# Side-chain swaps in a minibinder for a bacterial SET domain protein

An arginine on a helix of the target, a bacterial SET domain-containing protein, met three side chains of the starting binder: two aromatic rings and an aspartate. The 83-residue binder faced this site with helices 1 and 3.

Target sequence: MFLIPTQLKPSAIHGTGVFAVDPIPAGTVLWEFTEGVDWRIEADDLAAFPEPYQSRLRAWTYLDVDGRYVLCGDTAKFMNHSDHPNCDEPDGQTVANRDIAAGEELTCDYRTFDVESQERGEAFDPASA

Starting binder: QSEDERPLTFESFDQIQLEIHRLIETAENDDELADEALEEAEAKLAKLFERIKNAGNPPYFSLLAQGLKKYFEVVKEKVKKRQ

Predicted starting complex, target first:
């Protein structure tokens, strides 16, 4: 879950986005996998879900460094894609890769963790909210 | 028939999640509205769990609603300590 305050706002990129409330220094861990809020799903367990739930889970999860699918239980799932993101996603975390101003949208590269975006070679958001 | 008695769909579930997330964030970020937002979020969560139960507890909805409830509890505790 997010470790710092965030806010959902209309995004100039796409639909609803996640925004910084306060300035975030480069190197800040701003999100971390939290047991009971977020879920790690093994590939075999995900494949055992019946449709349409399996396809939905694939669309809303990201692949972690251990080859598990991570389902965010908080607003992290609304983070939009950028080809020039301000966040990186190492080791079940989200880390600011540069200083982020208050009110700036938080972004990541979906192609590093989103199965649908990896398969398409481009960002994909099925919720389009 | 009321919206609460309709079967859950991906669309209606996603809309309810978004409404609850916005209330949780209002509570975290606005001290004046915090108590009202927490009360409304808690009521919406309780109603969501009832609808999931009535739908036979589909694992997808159950997993997401459980995570959302835990997230709400963490923010509620944070807001109460701030007060």

Every structure and effect described here was computed, not measured. Each variant was compared with the baseline, the best design up to that point.

## D to E at position 14, H to R at position 21

In helix 1, binder D14 formed a salt bridge with target R56, while H21 lay against target D74 and T75. Bearing both swaps, the binder was predicted to bind far less strongly.

E14 paired with target K77 instead. R21 hydrogen-bonded to the target backbone but brought positive charge near K77, and two hydrogen bonds elsewhere disappeared. Either swap could have been responsible.

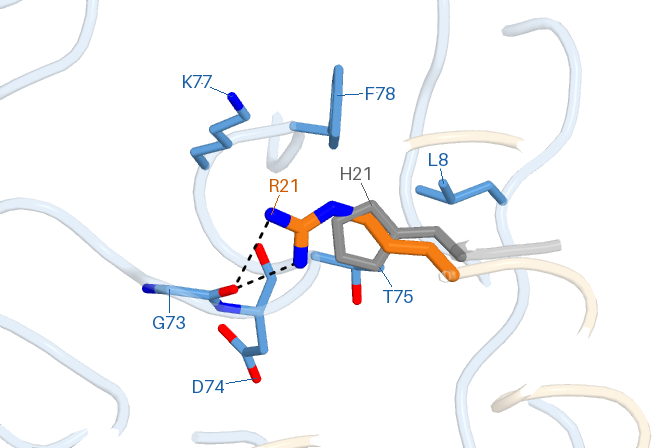
H to R at position 21 near target D74, T75 and K77, with the old side chain gray, the new one orange and target residues blue. These views use one predicted model apiece and draw its polar contacts as dashes; only those that persist from model to model count as bonds in the text.

## Y to K at position 60

Binder Y60, in helix 3, rested on target Y53, R56 and L57 and hydrogen-bonded to R56. There was reason to expect that lysine made binding much weaker.

No reliable pose emerged. Plausibly, a flexible cation was a poor replacement for a ring beside an arginine.

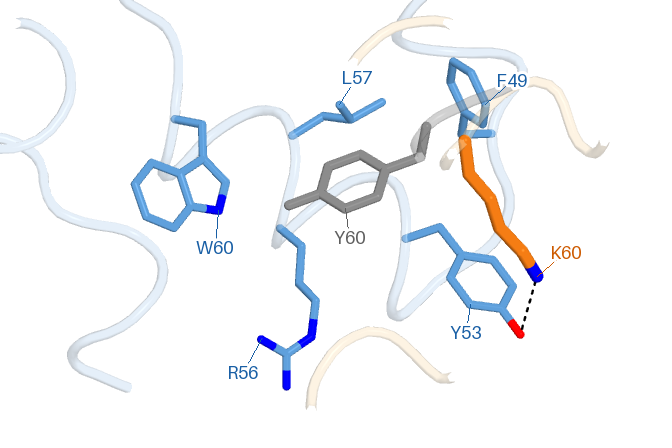
Y to K at position 60, with target Y53, R56 and L57.

## F to M at position 10

Binder F10, in helix 1, covered target P52, Y53 and R56. The methionine variant was predicted to stick about as well as the baseline.

M10 lost P52 but kept the other two partners, suggesting that a ring was dispensable here.

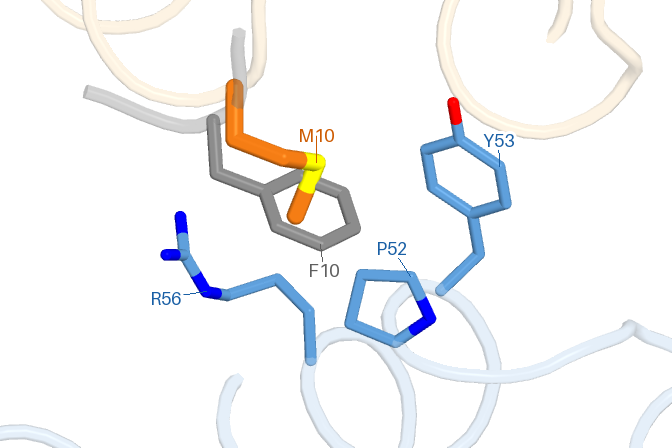
F to M at position 10, with target P52, Y53 and R56.

## F to L at position 10

The same phenylalanine on the target helix next became leucine. Modelled binding was on par with the baseline.

L10 reached all three partners, so nonpolar bulk again seemed sufficient, even though two hydrogen bonds elsewhere were lost.

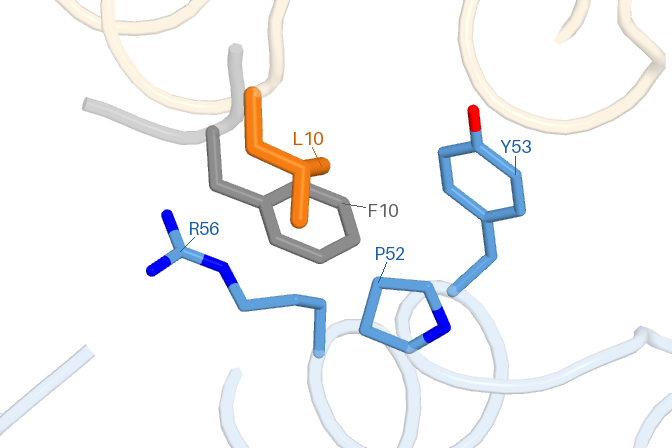
F to L at position 10, with target P52, Y53 and R56.

## L to H at position 68

Binder L68, in helix 3, only grazed target G73. With histidine, the binder had essentially unchanged predicted binding strength.

H68 hydrogen-bonded to the G73 backbone. Such a bond may merely repay the cost of displacing water.

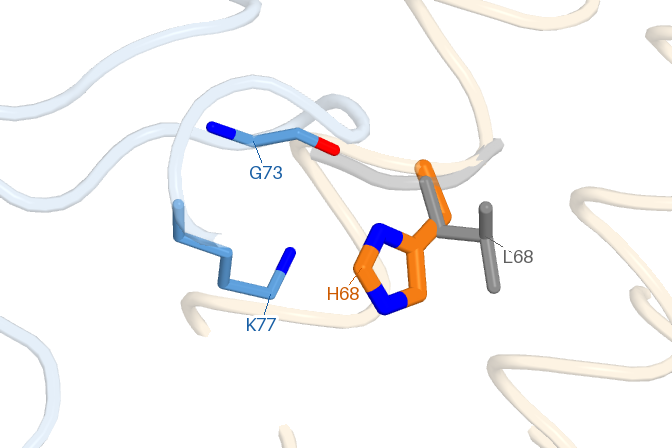
L to H at position 68, with target G73 and K77.

## D to F at position 14, K to Q at position 70

Binder D14 paired with target R56, and K70, in helix 3, lay on the target loop at G36 and V37. These swaps were expected to weaken binding.

Q70 kept the loop contacts. F14 reached target W60 and F78, but R56 lost both its salt bridge and its hydrogen bond with binder Y60. That suggested a cost at position 14, although neither swap was tested alone.

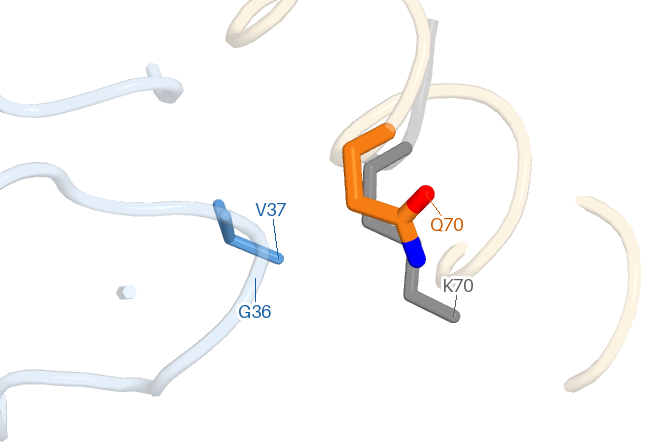
K to Q at position 70, with target G36 and V37.

## Q to M at position 17, Y to H at position 60

Binder Q17 and Y60 hydrogen-bonded to target K77 and R56, respectively. The variant was predicted to hold on about as well as the baseline.

Both bonds vanished and M17 found no steady partner, yet H60 still lay against target Y53, R56 and L57. Given the lysine result, the ring probably mattered more than the hydroxyl.

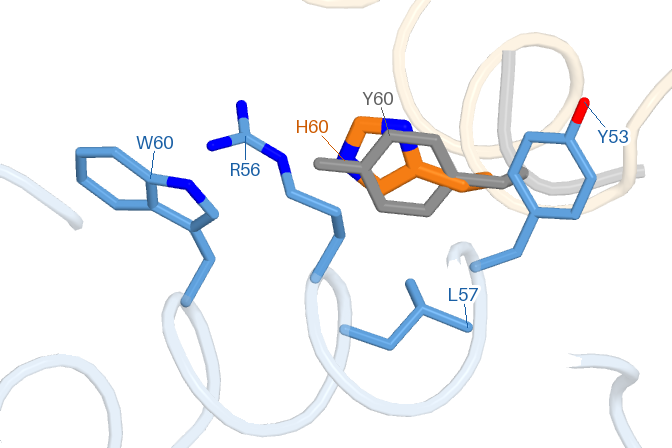
Y to H at position 60, with target Y53, R56 and L57.

## L to E at position 64

Binder L64, in helix 3, touched L71 on a target strand. Computed binding after the swap was level with the baseline.

E64 kept that contact and added a salt bridge to target K77, whose value was perhaps offset by partly burying a charge.

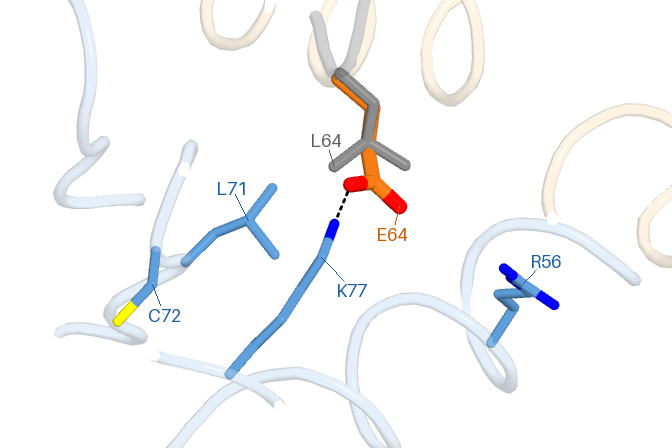
L to E at position 64, with target L71 and K77.

## L to V at position 18

Binder L18, in helix 1, leaned on target F78. Bearing valine, the binder was predicted to bind with about the same strength.

The shorter side chain scarcely reached F78, suggesting that this contact contributed little. The starting design remained the baseline.

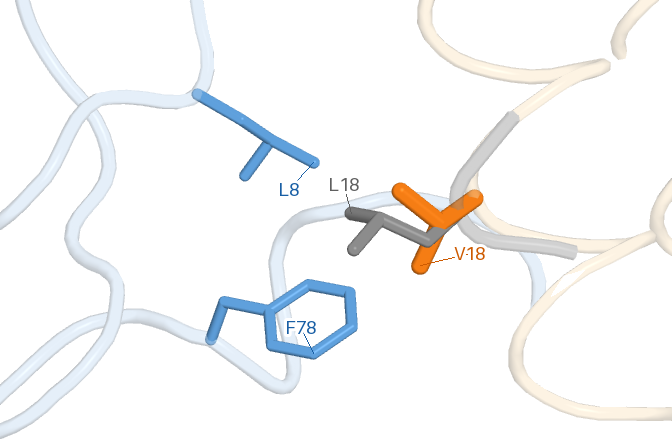
L to V at position 18, with target L8 and F78.

## L to R at position 64

Binder L64, the neighbor of target L71, now became arginine. There was reason to expect stronger binding, and this variant became the baseline.

R64 lay against target W60. Arginine stacks well on tryptophan, which may have outweighed repulsion from nearby target R56.

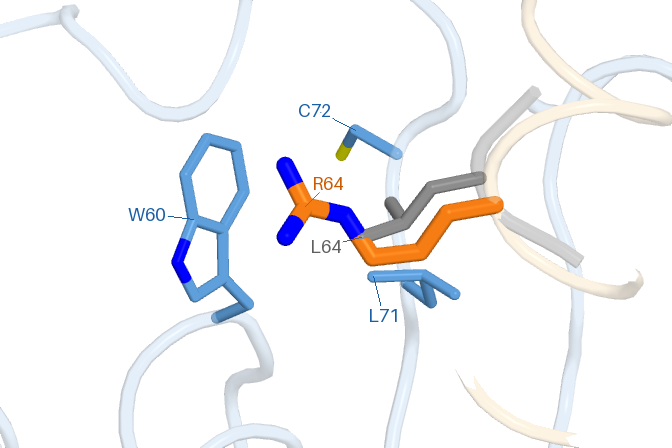
L to R at position 64, with target W60 and L71.

## D to Q at position 14, V to K at position 74

Binder D14 now touched target W60 as well as R56, while V74, in helix 3, met target M1. The variant was predicted to stick far worse than the baseline.

The binder adopted a different pose, with its Q14 brushing target D74 and its K74 pairing with target E35. Losing the aspartate's salt bridge may have allowed the shift.

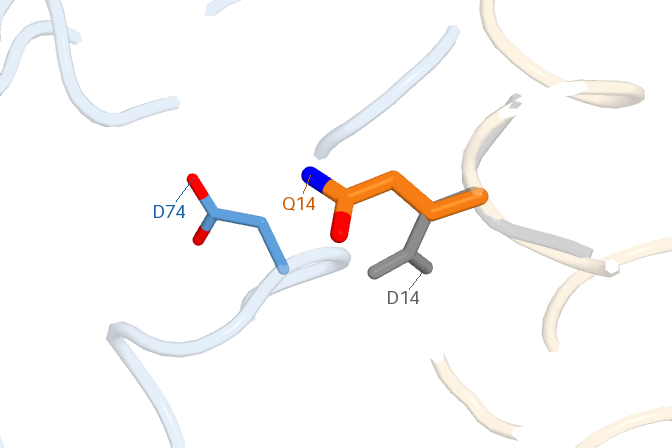
D to Q at position 14 near target D74, with the old binder laid onto the new pose.

## D to E at position 14, N to D at position 29

Binder D14 bridged to target R56, and N29, farther along helix 1, touched target V21. Predicted binding after these swaps was worse than the baseline's.

E14 touched target W60 without bridging to R56, and D29 only skimmed target P5 and V21. Glutamate had twice missed R56, suggesting that length mattered as well as charge.

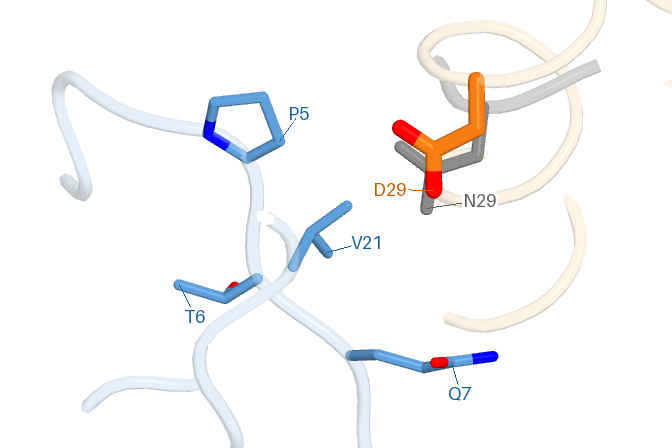
N to D at position 29, with target P5 and V21.

## R to L at position 64, V to K at position 74

Binder R64 rested on target W60, and V74 on target M1. With both swaps, the binder was modelled as binding about as strongly, so the baseline kept R64 and V74.

L64 returned to target L71, while K74 spanned target M1, T34 and V37. These broader contacts may have compensated for losing arginine.

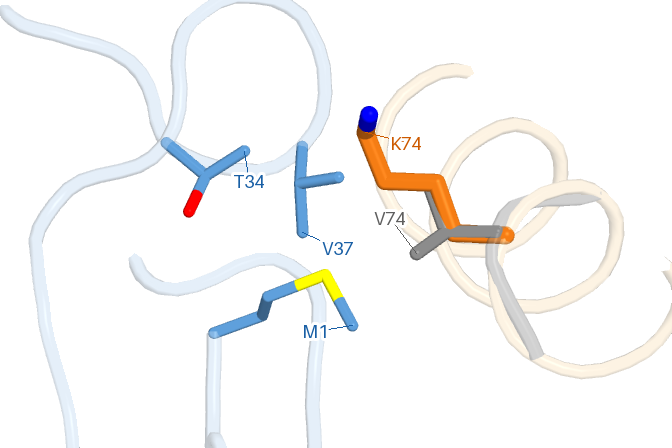
V to K at position 74, with target M1, T34 and V37.

## E to D at position 25, P to K at position 59

Binder E25, in helix 1, touched target Q7 and hydrogen-bonded to the backbone of target L8. Binder P59, early in helix 3, met target F49. The pair was expected to make binding much stronger, and both swaps joined R64 in the baseline.

D25 and K59 kept the same partners. Elsewhere, binder H21 gained a hydrogen bond to target K77 and contact with F78, while several other helix 1 contacts were lost. The helix may have settled differently, but the contacts did not explain so large a gain or assign it to either swap.

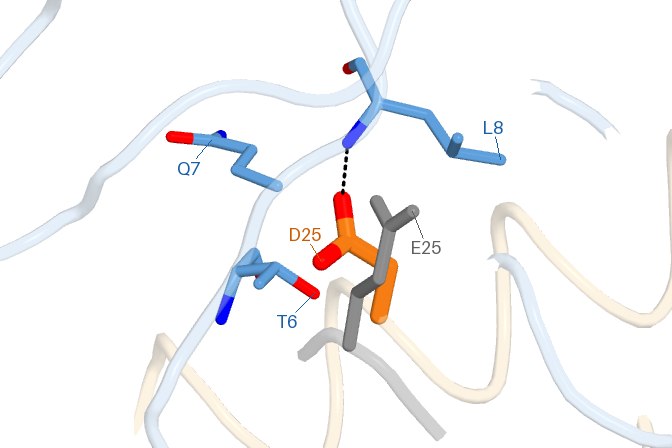
E to D at position 25, with target T6, Q7 and L8.

## D to E at position 25, Y to D at position 71

Binder D25 held the target strand at Q7 and L8, and Y71, in helix 3, covered target M1, V37 and D74. This variant was predicted to stick far worse than the baseline.

It could not be placed confidently. Because earlier designs had accommodated E25, suspicion fell on replacing a large ring with a negative charge near target D74, although the reversal could also have contributed.

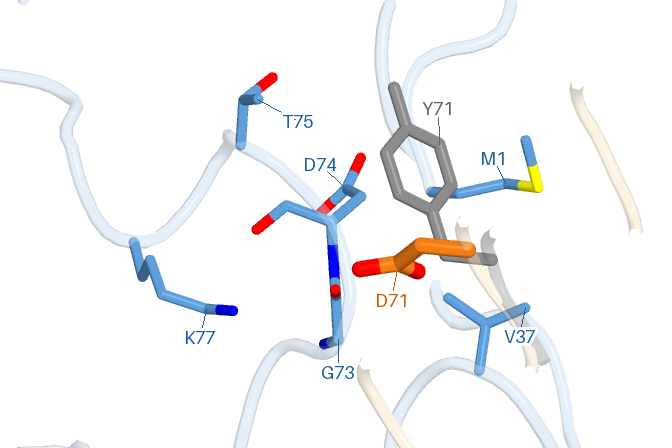
Y to D at position 71 near target M1, V37 and D74, with the variant laid onto the earlier design's pose.

## D to Y at position 25, R to M at position 64

Binder D25 bonded to the backbone of target L8, and R64 lay on target W60. Computed binding after both swaps was comparable to the baseline's, and neither was kept.

Y25 lost the backbone bond but still touched target Q7. M64 reached both target W60 and L71, hinting that covering the tryptophan mattered more than carrying a charge.

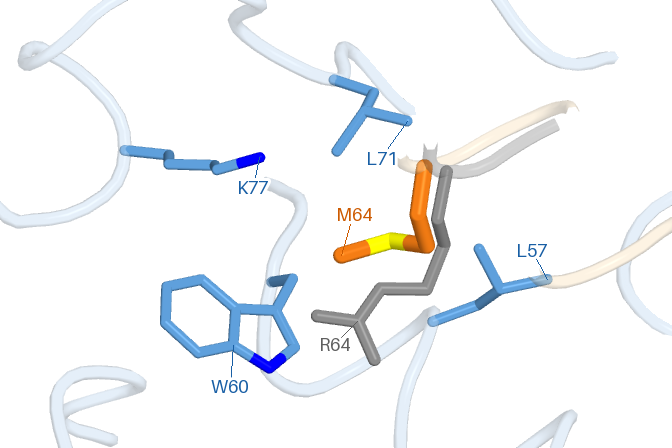
R to M at position 64, with target W60 and L71.

## The resulting design and the target's preferences

The best design carried E to D at position 25, P to K at position 59 and L to R at position 64. Its interface was confidently modelled, and its predicted binding was far better than that of the starting binder.

Final binder: QSEDERPLTFESFDQIQLEIHRLIDTAENDDELADEALEEAEAKLAKLFERIKNAGNPKYFSLRAQGLKKYFEVVKEKVKKRQ

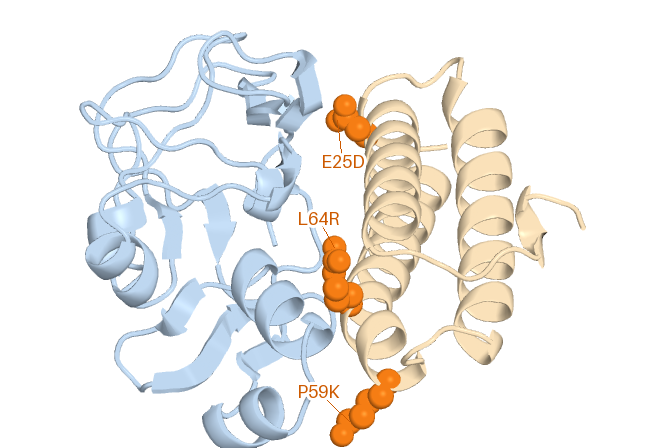
The final complex, with the target pale blue, the binder pale orange and side chains that differ from the start as orange spheres.

In binder helix 3, the predictions favored a ring at position 60 against target Y53, R56 and L57, and probably another at 71 against target M1, V37 and D74. Between them, they favored a long side chain at 64 reaching target W60, where arginine gave the only gain traced to a single swap.

In helix 1, they favored keeping H21 near target K77 and aspartate at 14. Every variant replacing D14 fared worse, although each carried a second swap and the final model lacked its salt bridge. Binder D25, on the target strand, and K59, on target F49, were favored as a pair.

Binder position 10 accepted other sizable nonpolar residues, and 18 and 68 tolerated the swaps tried. The predictions argued against trading interface rings for charged side chains near like charges on the target, and against assuming that an extra hydrogen bond or salt bridge would strengthen binding.